Target, a thioesterase domain-containing protein from Betaproteobacteria: MDATSDQTLEQWQKKLSFLPYNRELDLRFGELTERGCILRLPYRPELIGDPESGALHVGAIAALVDTTFGYAVHRRLSERRGFATLDLRIEHLQRSTAGQDILCVGDCHKLTANVAFVRGSVYHDDPGAAIATGVGIYMFTGGATPMAARETE

Starting design, a 91-residue minibinder: SLILVYVVIRDKSGLTVFFLFDSEEDGLSDEEVVEEVMEEIESIVKNMPDPDDVKILVMVMVERDDETKYATIEDADIKKAEEFLEKIILN

Predicted structure:
């Protein structure tokens, strides 16, 4: 009943892994959701930011959030449109646990003609026990009918 | 055959625009793929705050029969991005 969803996840993994930045981080699509996705960042020693605790560098967490939210937007649109990040805000709540992968959920919860709004969190097992949370705002290039065409100039 | 193109365009203000192309449209020649990708790149750049001061990253994968070719150009302007796409996609 859901064999199409398995193929769809594989196709998105191919689009993710095609990009060197995402391959370098070994990013994985964990799940396609109705309004976005869940990505996984496997734990790797070179991503440690605090050697004493083994916690991942906040830069790796930020990269995971940025990528997850971007693909959440791509998923929600299901189309070939350019978009720009207008705002991405991440609140780091606690350290990640050494040796454990992190997940990020991106939920494109509002989509207008020109703007997408995404929210999500970084976690090990429970998104409610977040390592970090984020909100993002994205503007589409080449939006609908330009309002400027109706202007007096 | 399958052609994937990923484009990242950044201007001096820090505005970054992402574009992903997948050539699953039927009937496009390789020349038409380059043309469609370049039309979108030019459209994006034209609408950016600093269109004369952009840096473009282009990544391409071309899969034909059993052969796959990957290529990347970094810090390109529009002209270099077009030359790169032509070289990689059109041979």
């Amino acid at each position: 009943m859901d064999a199409t969803s398995d193929q769809t996840l594989e196709q998105w993994q191919k689009k993710l892994s095609f990009l060197p930045y995402n391959r370098e981080l070994d990013l994985r699509f964990g799940e396609l959701t109705e309004r976005g996705c869940i990505l996984r960042l496997p734990y790797r020693p070179e991503l440690i930011g605090d050697p004493e605790s083994g916690a991942l560098h906040v830069g790796a967490i930020a990269a995971l959030v940025d990528t997850t939210f971007g693909y959440a937007v791509h998923r929600r649109l299901s189309e070939r449109r350019g978009f720009a990040t207008l705002d991405l805000r991440i609140e780091h709540l606690q350290r990640s646990t050494a040796g454990q992968d992190i997940l990020c959920v991106g939920d494109c919860h509002k989509l207008t003609a020109n703007v997408a709004f995404v929210r999500g969190s970084v976690y090990h097992d429970d998104p409610g026990a977040a390592i970090a949370t984020g909100v993002g705002i994205y503007m589409f290039t080449g939006g609908a009918t330009p309002m400027a065409a109706r202007e007096t100039e | 055959s399958l052609i994937l193109v990923y484009v990242v365009i950044r201007d001096k203000s820090g505005l970054t625009v992402f574009f992903l192309f997948d050539s699953e449209e039927d009937g496009l020649s390789d020349e038409e793929v380059v043309e469609e990708v370049m039309e979108e790149i030019e459209s994006i750049v034209k609408n950016m705050p600093d269109p004369d001061d952009v840096k473009i990253l282009v990544m391409v994968m071309v899969e034909r029969d059993d052969e796959t070719k990957y290529a990347t150009i970094e810090d390109a302007d529009i002209k270099k991005a077009e030359e790169f796409l032509e070289k990689i996609i059109l041979n």

The site combines a helical face of the target, bearing Lys14, Lys15 and Phe18, with a strand running from Gly82 to Leu86 and the loops around Arg80 and Gly142. The binder's second strand pairs with the target's, its Phe18 making a backbone hydrogen bond to target Phe83. The target has a Phe18 of its own, which meets binder Leu4, Tyr6, Leu20, Met59, Met61 and Tyr70. All structures and changes in binding described here come from computation, not experiment.

## Candidate 1: position 18

Swapping binder phenylalanine 18 to tryptophan leaves computed binding essentially unchanged. The larger ring keeps both the packing and the backbone hydrogen bond with target Phe83. Elsewhere, binder Leu2 and Glu25 pick up target Lys14 and Lys15, while binder Met59 loses target Leu19. The starting sequence remains the working design.

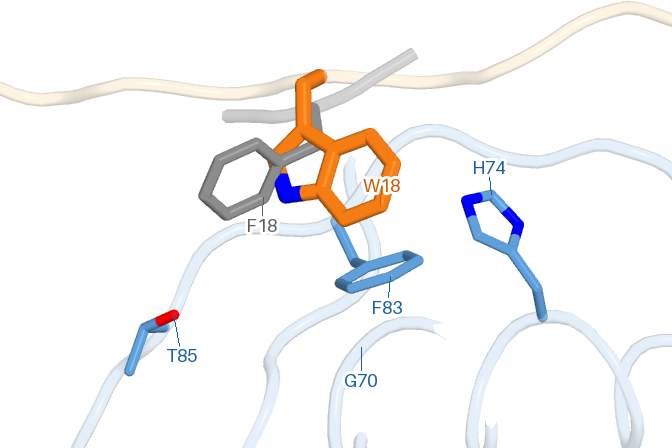
Binder phenylalanine 18 to tryptophan near target His74, Phe83 and Thr85, with the old side chain gray, the new one orange and target residues blue. The close-ups each come from a single predicted structure, whose polar contacts are dashed; the text counts only contacts that most of the models share.

## Candidate 2: positions 15 and 17

Leucine 15 to valine with valine 17 to isoleucine is predicted to weaken binding sharply. Binder Leu15 only grazes target Ala84, but Val17 sits against target Gly82, Phe83 and Thr141, where an extra carbon might crowd the paired strands. The variant cannot be placed reliably, and neither swap can be singled out.

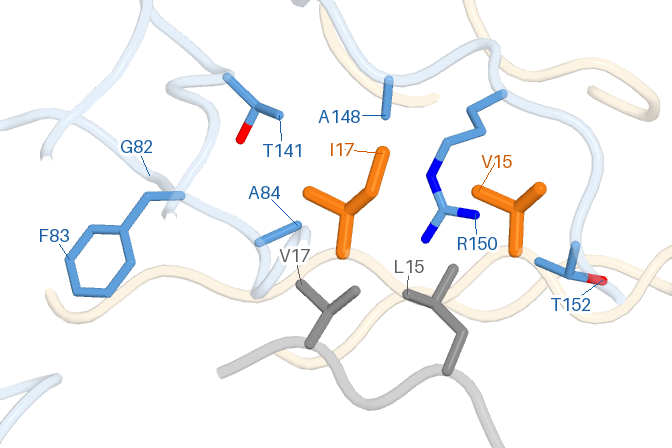
Leucine 15 to valine and valine 17 to isoleucine, near target Gly82, Phe83, Ala84 and Thr141.

## Candidate 3: positions 6 and 63

With tyrosine 6 to phenylalanine and glutamate 63 to methionine, the modelled interface deteriorates badly. Binder Tyr6, which rests on target Phe18 and Leu19, loses its hydroxyl, and position 63 loses the charge behind its salt bridge to target Lys14. Either could matter, and no dependable binding geometry emerges to separate them.

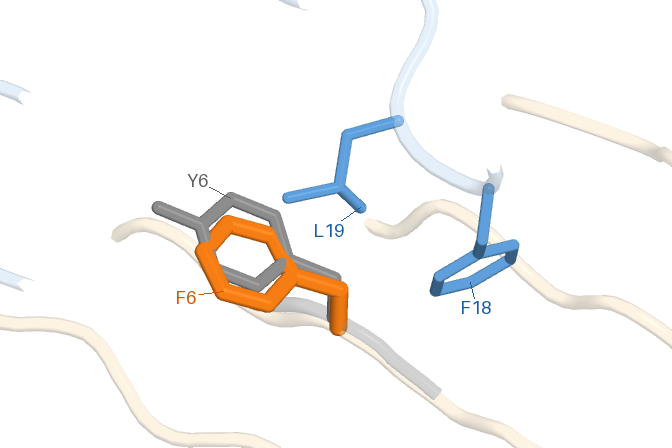
Tyrosine 6 to phenylalanine, overlaid on the earlier pose beside target Phe18 and Leu19.

## Candidate 4: positions 43 and 59

Serine 43 to aspartate with methionine 59 to valine is predicted to strengthen binding greatly. Ser43, on the binder's first helix, has no lasting target contact, whereas aspartate lies against target Gly142 and hydrogen-bonds to the backbone of Gly143. Glycine-rich loops expose backbone groups that suit a short carboxylate. Binder Val59 keeps methionine's contacts with target Phe18, Leu19 and Pro20, using a less flexible side chain that favors strands. Both may contribute, and both enter the working design.

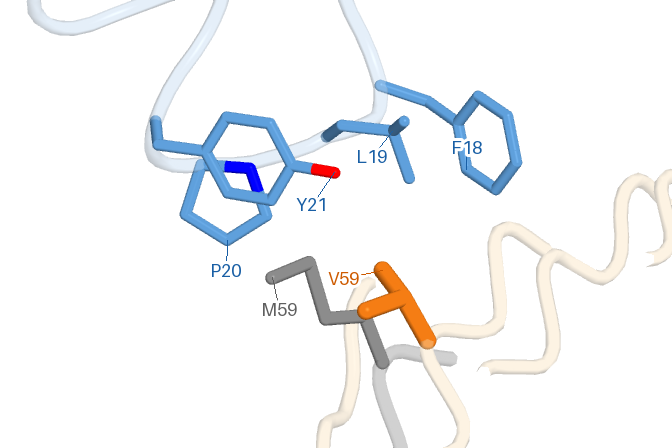
Methionine 59 to valine beside target Phe18, Leu19, Pro20 and Tyr21.

## Candidate 5: positions 6 and 40

Tyrosine 6 to phenylalanine, now paired with glutamate 40 to asparagine, sends computed binding far down. Binder Phe6 still covers target Phe18 and Leu19. Binder Glu40 packs against target Arg80 and hydrogen-bonds to the Gly82 backbone, while the shorter asparagine offers only a bond to the Arg80 backbone. Lost reach may be the cost, though the missing tyrosine hydroxyl is also suspect. A new hydrogen bond from binder Glu25 to target Gln7 does not compensate.

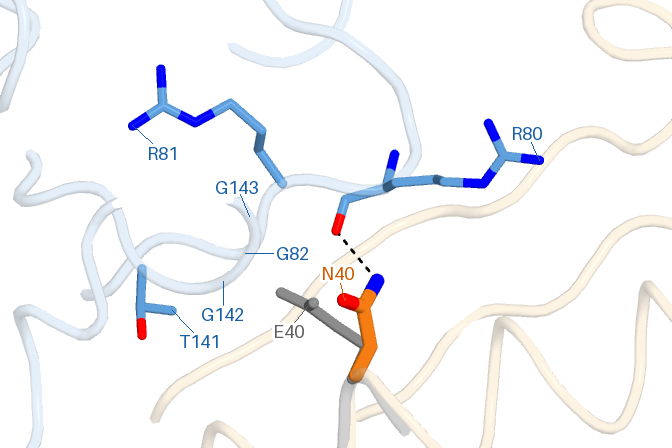
Glutamate 40 to asparagine near target Arg80, Arg81 and Gly82.

## Candidate 6: position 20

Leucine 20 to lysine makes the modelled interface much worse. In the working design, binder Leu20 nestles among target Lys15, Phe18, His74 and Glu79, and shares a backbone hydrogen bond with Glu79. With lysine, the binder adopts a different pose and forms a salt bridge to target Asp87. The original niche probably disfavors a buried charge.

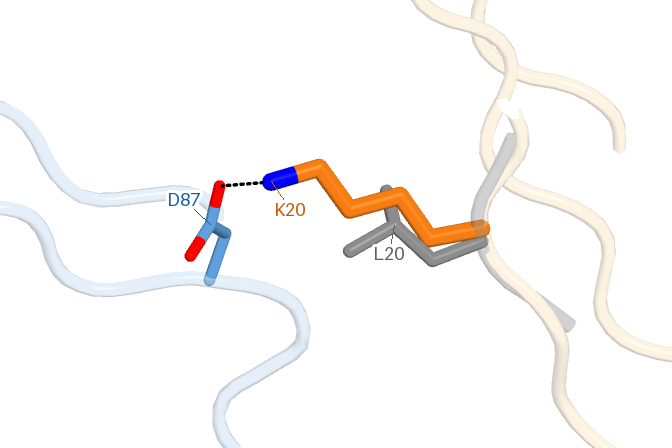
Leucine 20 to lysine near target Asp87, with the old binder overlaid on the new pose.

## Candidate 7: position 61

Computed binding drops steeply with methionine 61 to serine. Binder Met61 reaches from the third strand to target Lys14 and Phe18. The small, polar serine holds no consistent contact, and the binder shifts position, suggesting that nonpolar bulk here helps seat the sheet on the target helix.

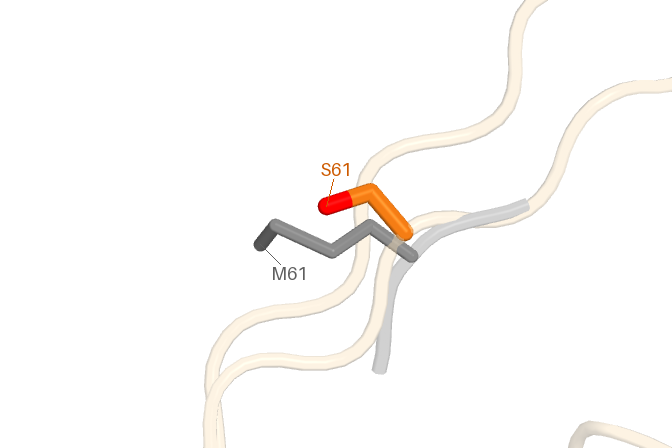
Methionine 61 to serine, with the old binder overlaid on the new pose and no target residue near enough to draw.

## Candidate 8: position 20

Leucine 20 to methionine is predicted to weaken binding severely. No trustworthy arrangement replaces leucine's fit against target Lys15, Phe18, His74 and Glu79. Since methionine is also nonpolar, charge cannot be the whole story at this position. Leucine's compact, branched shape seems to matter too.

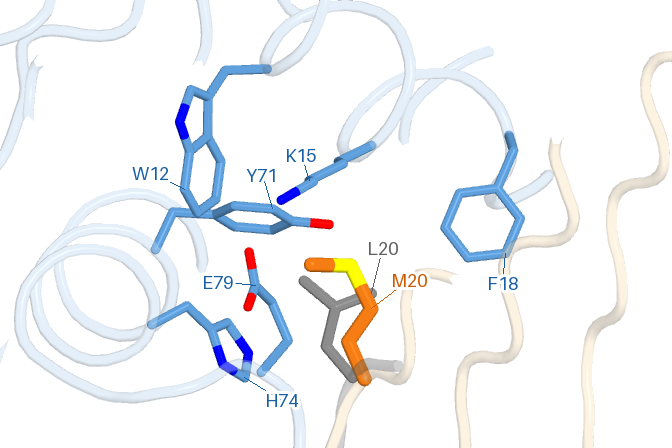
Leucine 20 to methionine, overlaid on the earlier pose among target Lys15, Phe18, Tyr71, His74 and Glu79.

## Candidate 9: positions 18 and 43

Binder phenylalanine 18 to tyrosine plus aspartate 43 to glutamate lowers computed binding by a wide margin. One swap adds a hydroxyl to the ring beside target Phe83, and the other lengthens the side chain that bonds to the target Gly143 backbone. Either might disturb a close fit, but the complex is too uncertain to say.

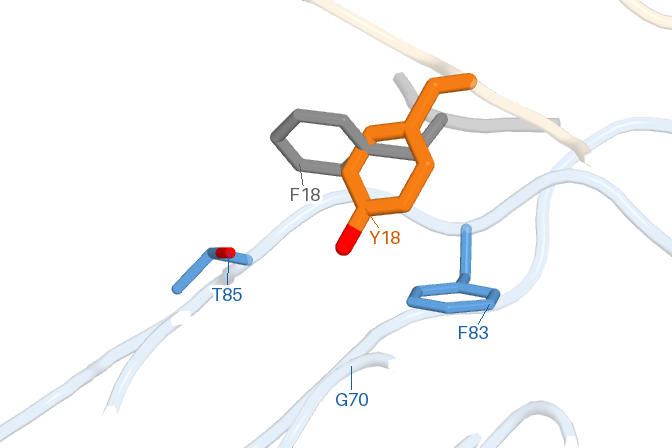
Binder phenylalanine 18 to tyrosine near target Gly70, Phe83 and Thr85.

## Candidate 10: positions 20 and 40

The modelled interface deteriorates greatly with leucine 20 to glutamate and glutamate 40 to glutamine. The first puts a charge where leucine meets target Phe18 and His74, and the second removes one beside target Arg80. The binder finds no convincing placement. Earlier results make losing Leu20 a plausible cause, though glutamine is not tested alone.

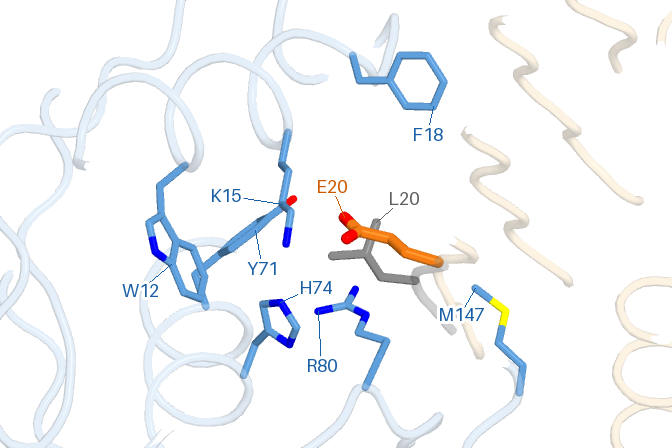
Leucine 20 to glutamate among target Lys15, Phe18, Tyr71 and His74.

## Candidate 11: position 40

Computed binding goes up with glutamate 40 to methionine. The hydrogen bond to the target Gly82 backbone disappears, but packing extends from target Arg80 to include Arg81. Arginine has a hydrocarbon stem beneath its charged tip, and a long nonpolar side chain may suit these stems better than a carboxylate does. Met40 joins the working design.

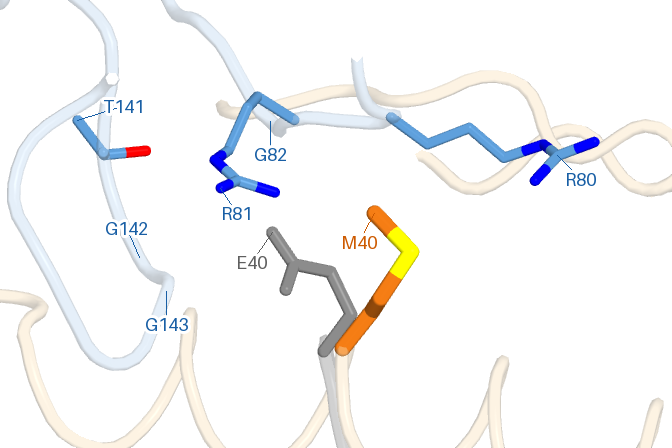
Glutamate 40 to methionine beside target Arg80, Arg81 and Gly82.

## Candidate 12: position 2

Leucine 2 to phenylalanine is predicted to weaken binding. Both side chains merely brush target Lys14, so the ring gains nothing, and binder Val59 loses touch with target Pro20. A small shift of the sheet is possible, but the contacts give no firm explanation.

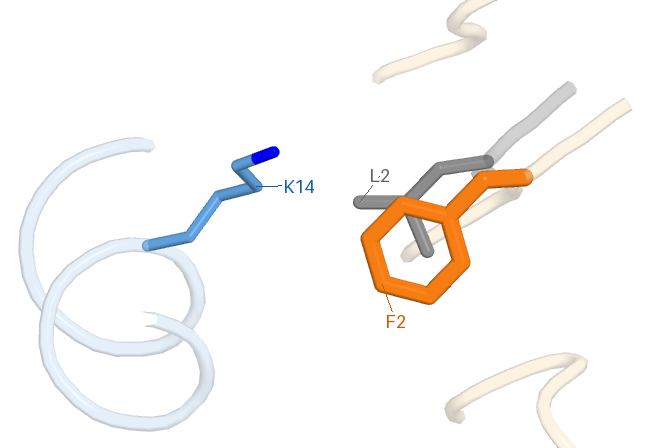
Leucine 2 to phenylalanine near target Lys14.

## Candidate 13: position 63

Glutamate 63 to lysine brings a large fall in computed binding. Binder Glu63 forms a salt bridge with target Lys14, and reversing its charge would turn attraction into repulsion. The variant's position is unresolved, but this swap and the earlier methionine both fit a preference for an acid here.

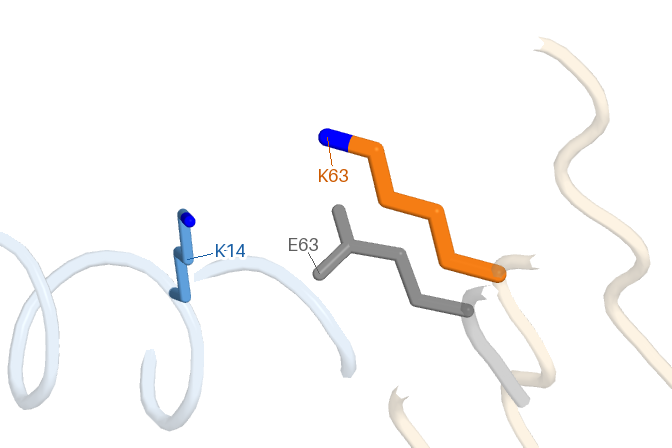
Glutamate 63 to lysine near target Lys14.

## Candidate 14: positions 16 and 21

With threonine 16 to proline and phenylalanine 21 to leucine, the modelled interface improves. Like threonine, binder Pro16 only skims target Phe83 and Ala84, but neighboring binder Leu15 now packs against target Ala84 and Leu86. Proline may stiffen the loop in a useful shape. Binder Leu21 retains the contact with target Arg80, although binder Asp22 loses its backbone hydrogen bond to that residue. The swaps share the credit, and the working design takes both.

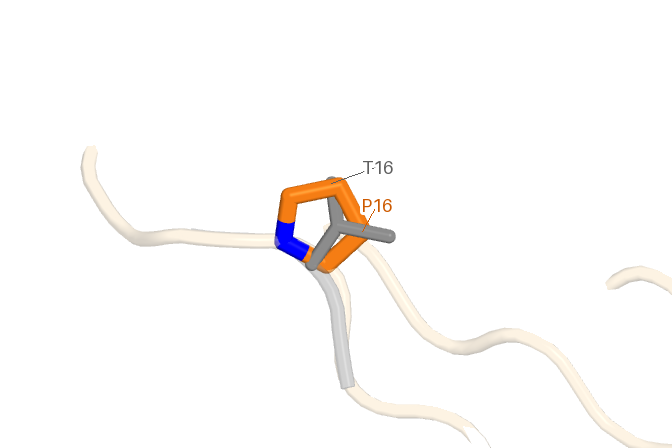
Threonine 16 to proline, with no target residue close enough to draw.

## Candidate 15: position 18

On this background, binder phenylalanine 18 to tryptophan lowers computed binding. Tryptophan preserves the packing and backbone bond with target Phe83 and also reaches target Gly70, so the contacts do not explain the decline. The swap was neutral in the starting design, and the revised interface may have less room to adjust.

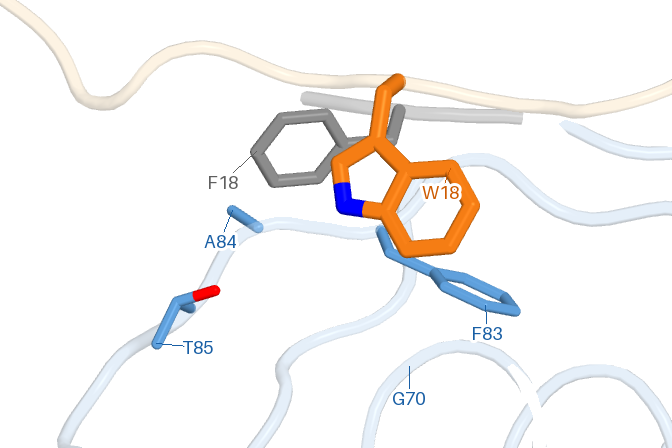
Binder phenylalanine 18 to tryptophan near target Gly70, Phe83, Ala84 and Thr85.

## Candidate 16: positions 20 and 47

Leucine 20 to histidine with asparagine 47 to aspartate is predicted to weaken binding markedly. Binder Asn47 has no persistent target contact, whereas Leu20 fills the space between target Lys15, Phe18 and His74. A flat, polar ring there is the likelier problem, though the paired swaps and an unreliable model leave this open.

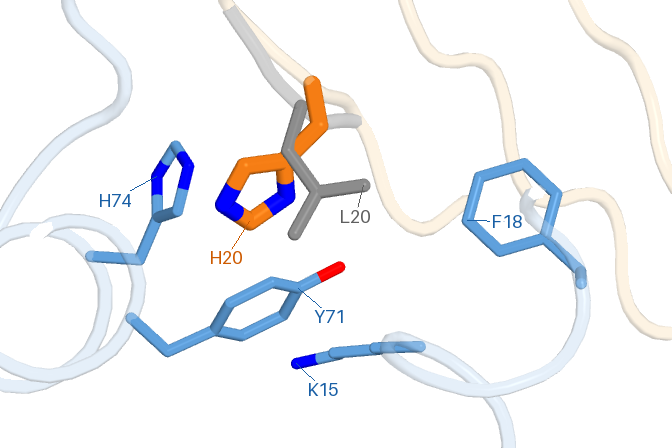
Leucine 20 to histidine, overlaid on the earlier pose among target Lys15, Phe18, Tyr71 and His74.

## The resulting design

Candidate 14 is the best overall, with a confidently modelled interface and far stronger predicted binding than the start. It carries Pro16, Leu21, Met40, Asp43 and Val59.

Final sequence: SLILVYVVIRDKSGLPVFFLLDSEEDGLSDEEVVEEVMEMIEDIVKNMPDPDDVKILVVVMVERDDETKYATIEDADIKKAEEFLEKIILN

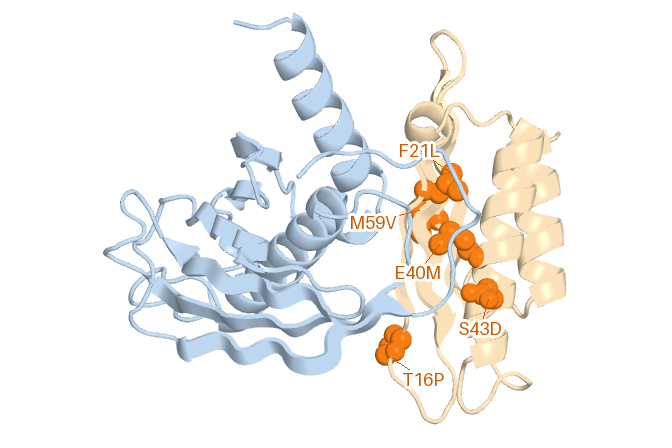
The final complex, with the target pale blue, the binder pale orange and side chains that differ from the start as orange spheres.

The predictions favor nonpolar cover for target Phe18, supplied by binder Leu4, Tyr6, Leu20, Val59, Met61 and Tyr70. Position 20 looks especially demanding: every variant lacking leucine fares much worse, even with methionine. Position 61 appears to need bulk. Along the paired strands, the models favor keeping binder Val17 and Phe18 against target Phe83, with Leu15 reaching target Ala84 and Leu86.

Around this core, the modelled interface uses acids to meet the target's positive charges: binder Glu63 for Lys14, Asp22 and Glu25 for Lys15, and Asp26 and Glu36 for Arg80. On the binder helix, the predictions favor methionine at 40 along the target's arginines and aspartate at 43 by its glycine loop, though Asp43, like Val59, Pro16 and Leu21, arrives only as part of a pair. They disfavor positive charge at 63, serine at 61 and larger rings at 2 and 18. Removing the Tyr6 hydroxyl also warrants caution, although that swap is never tested alone.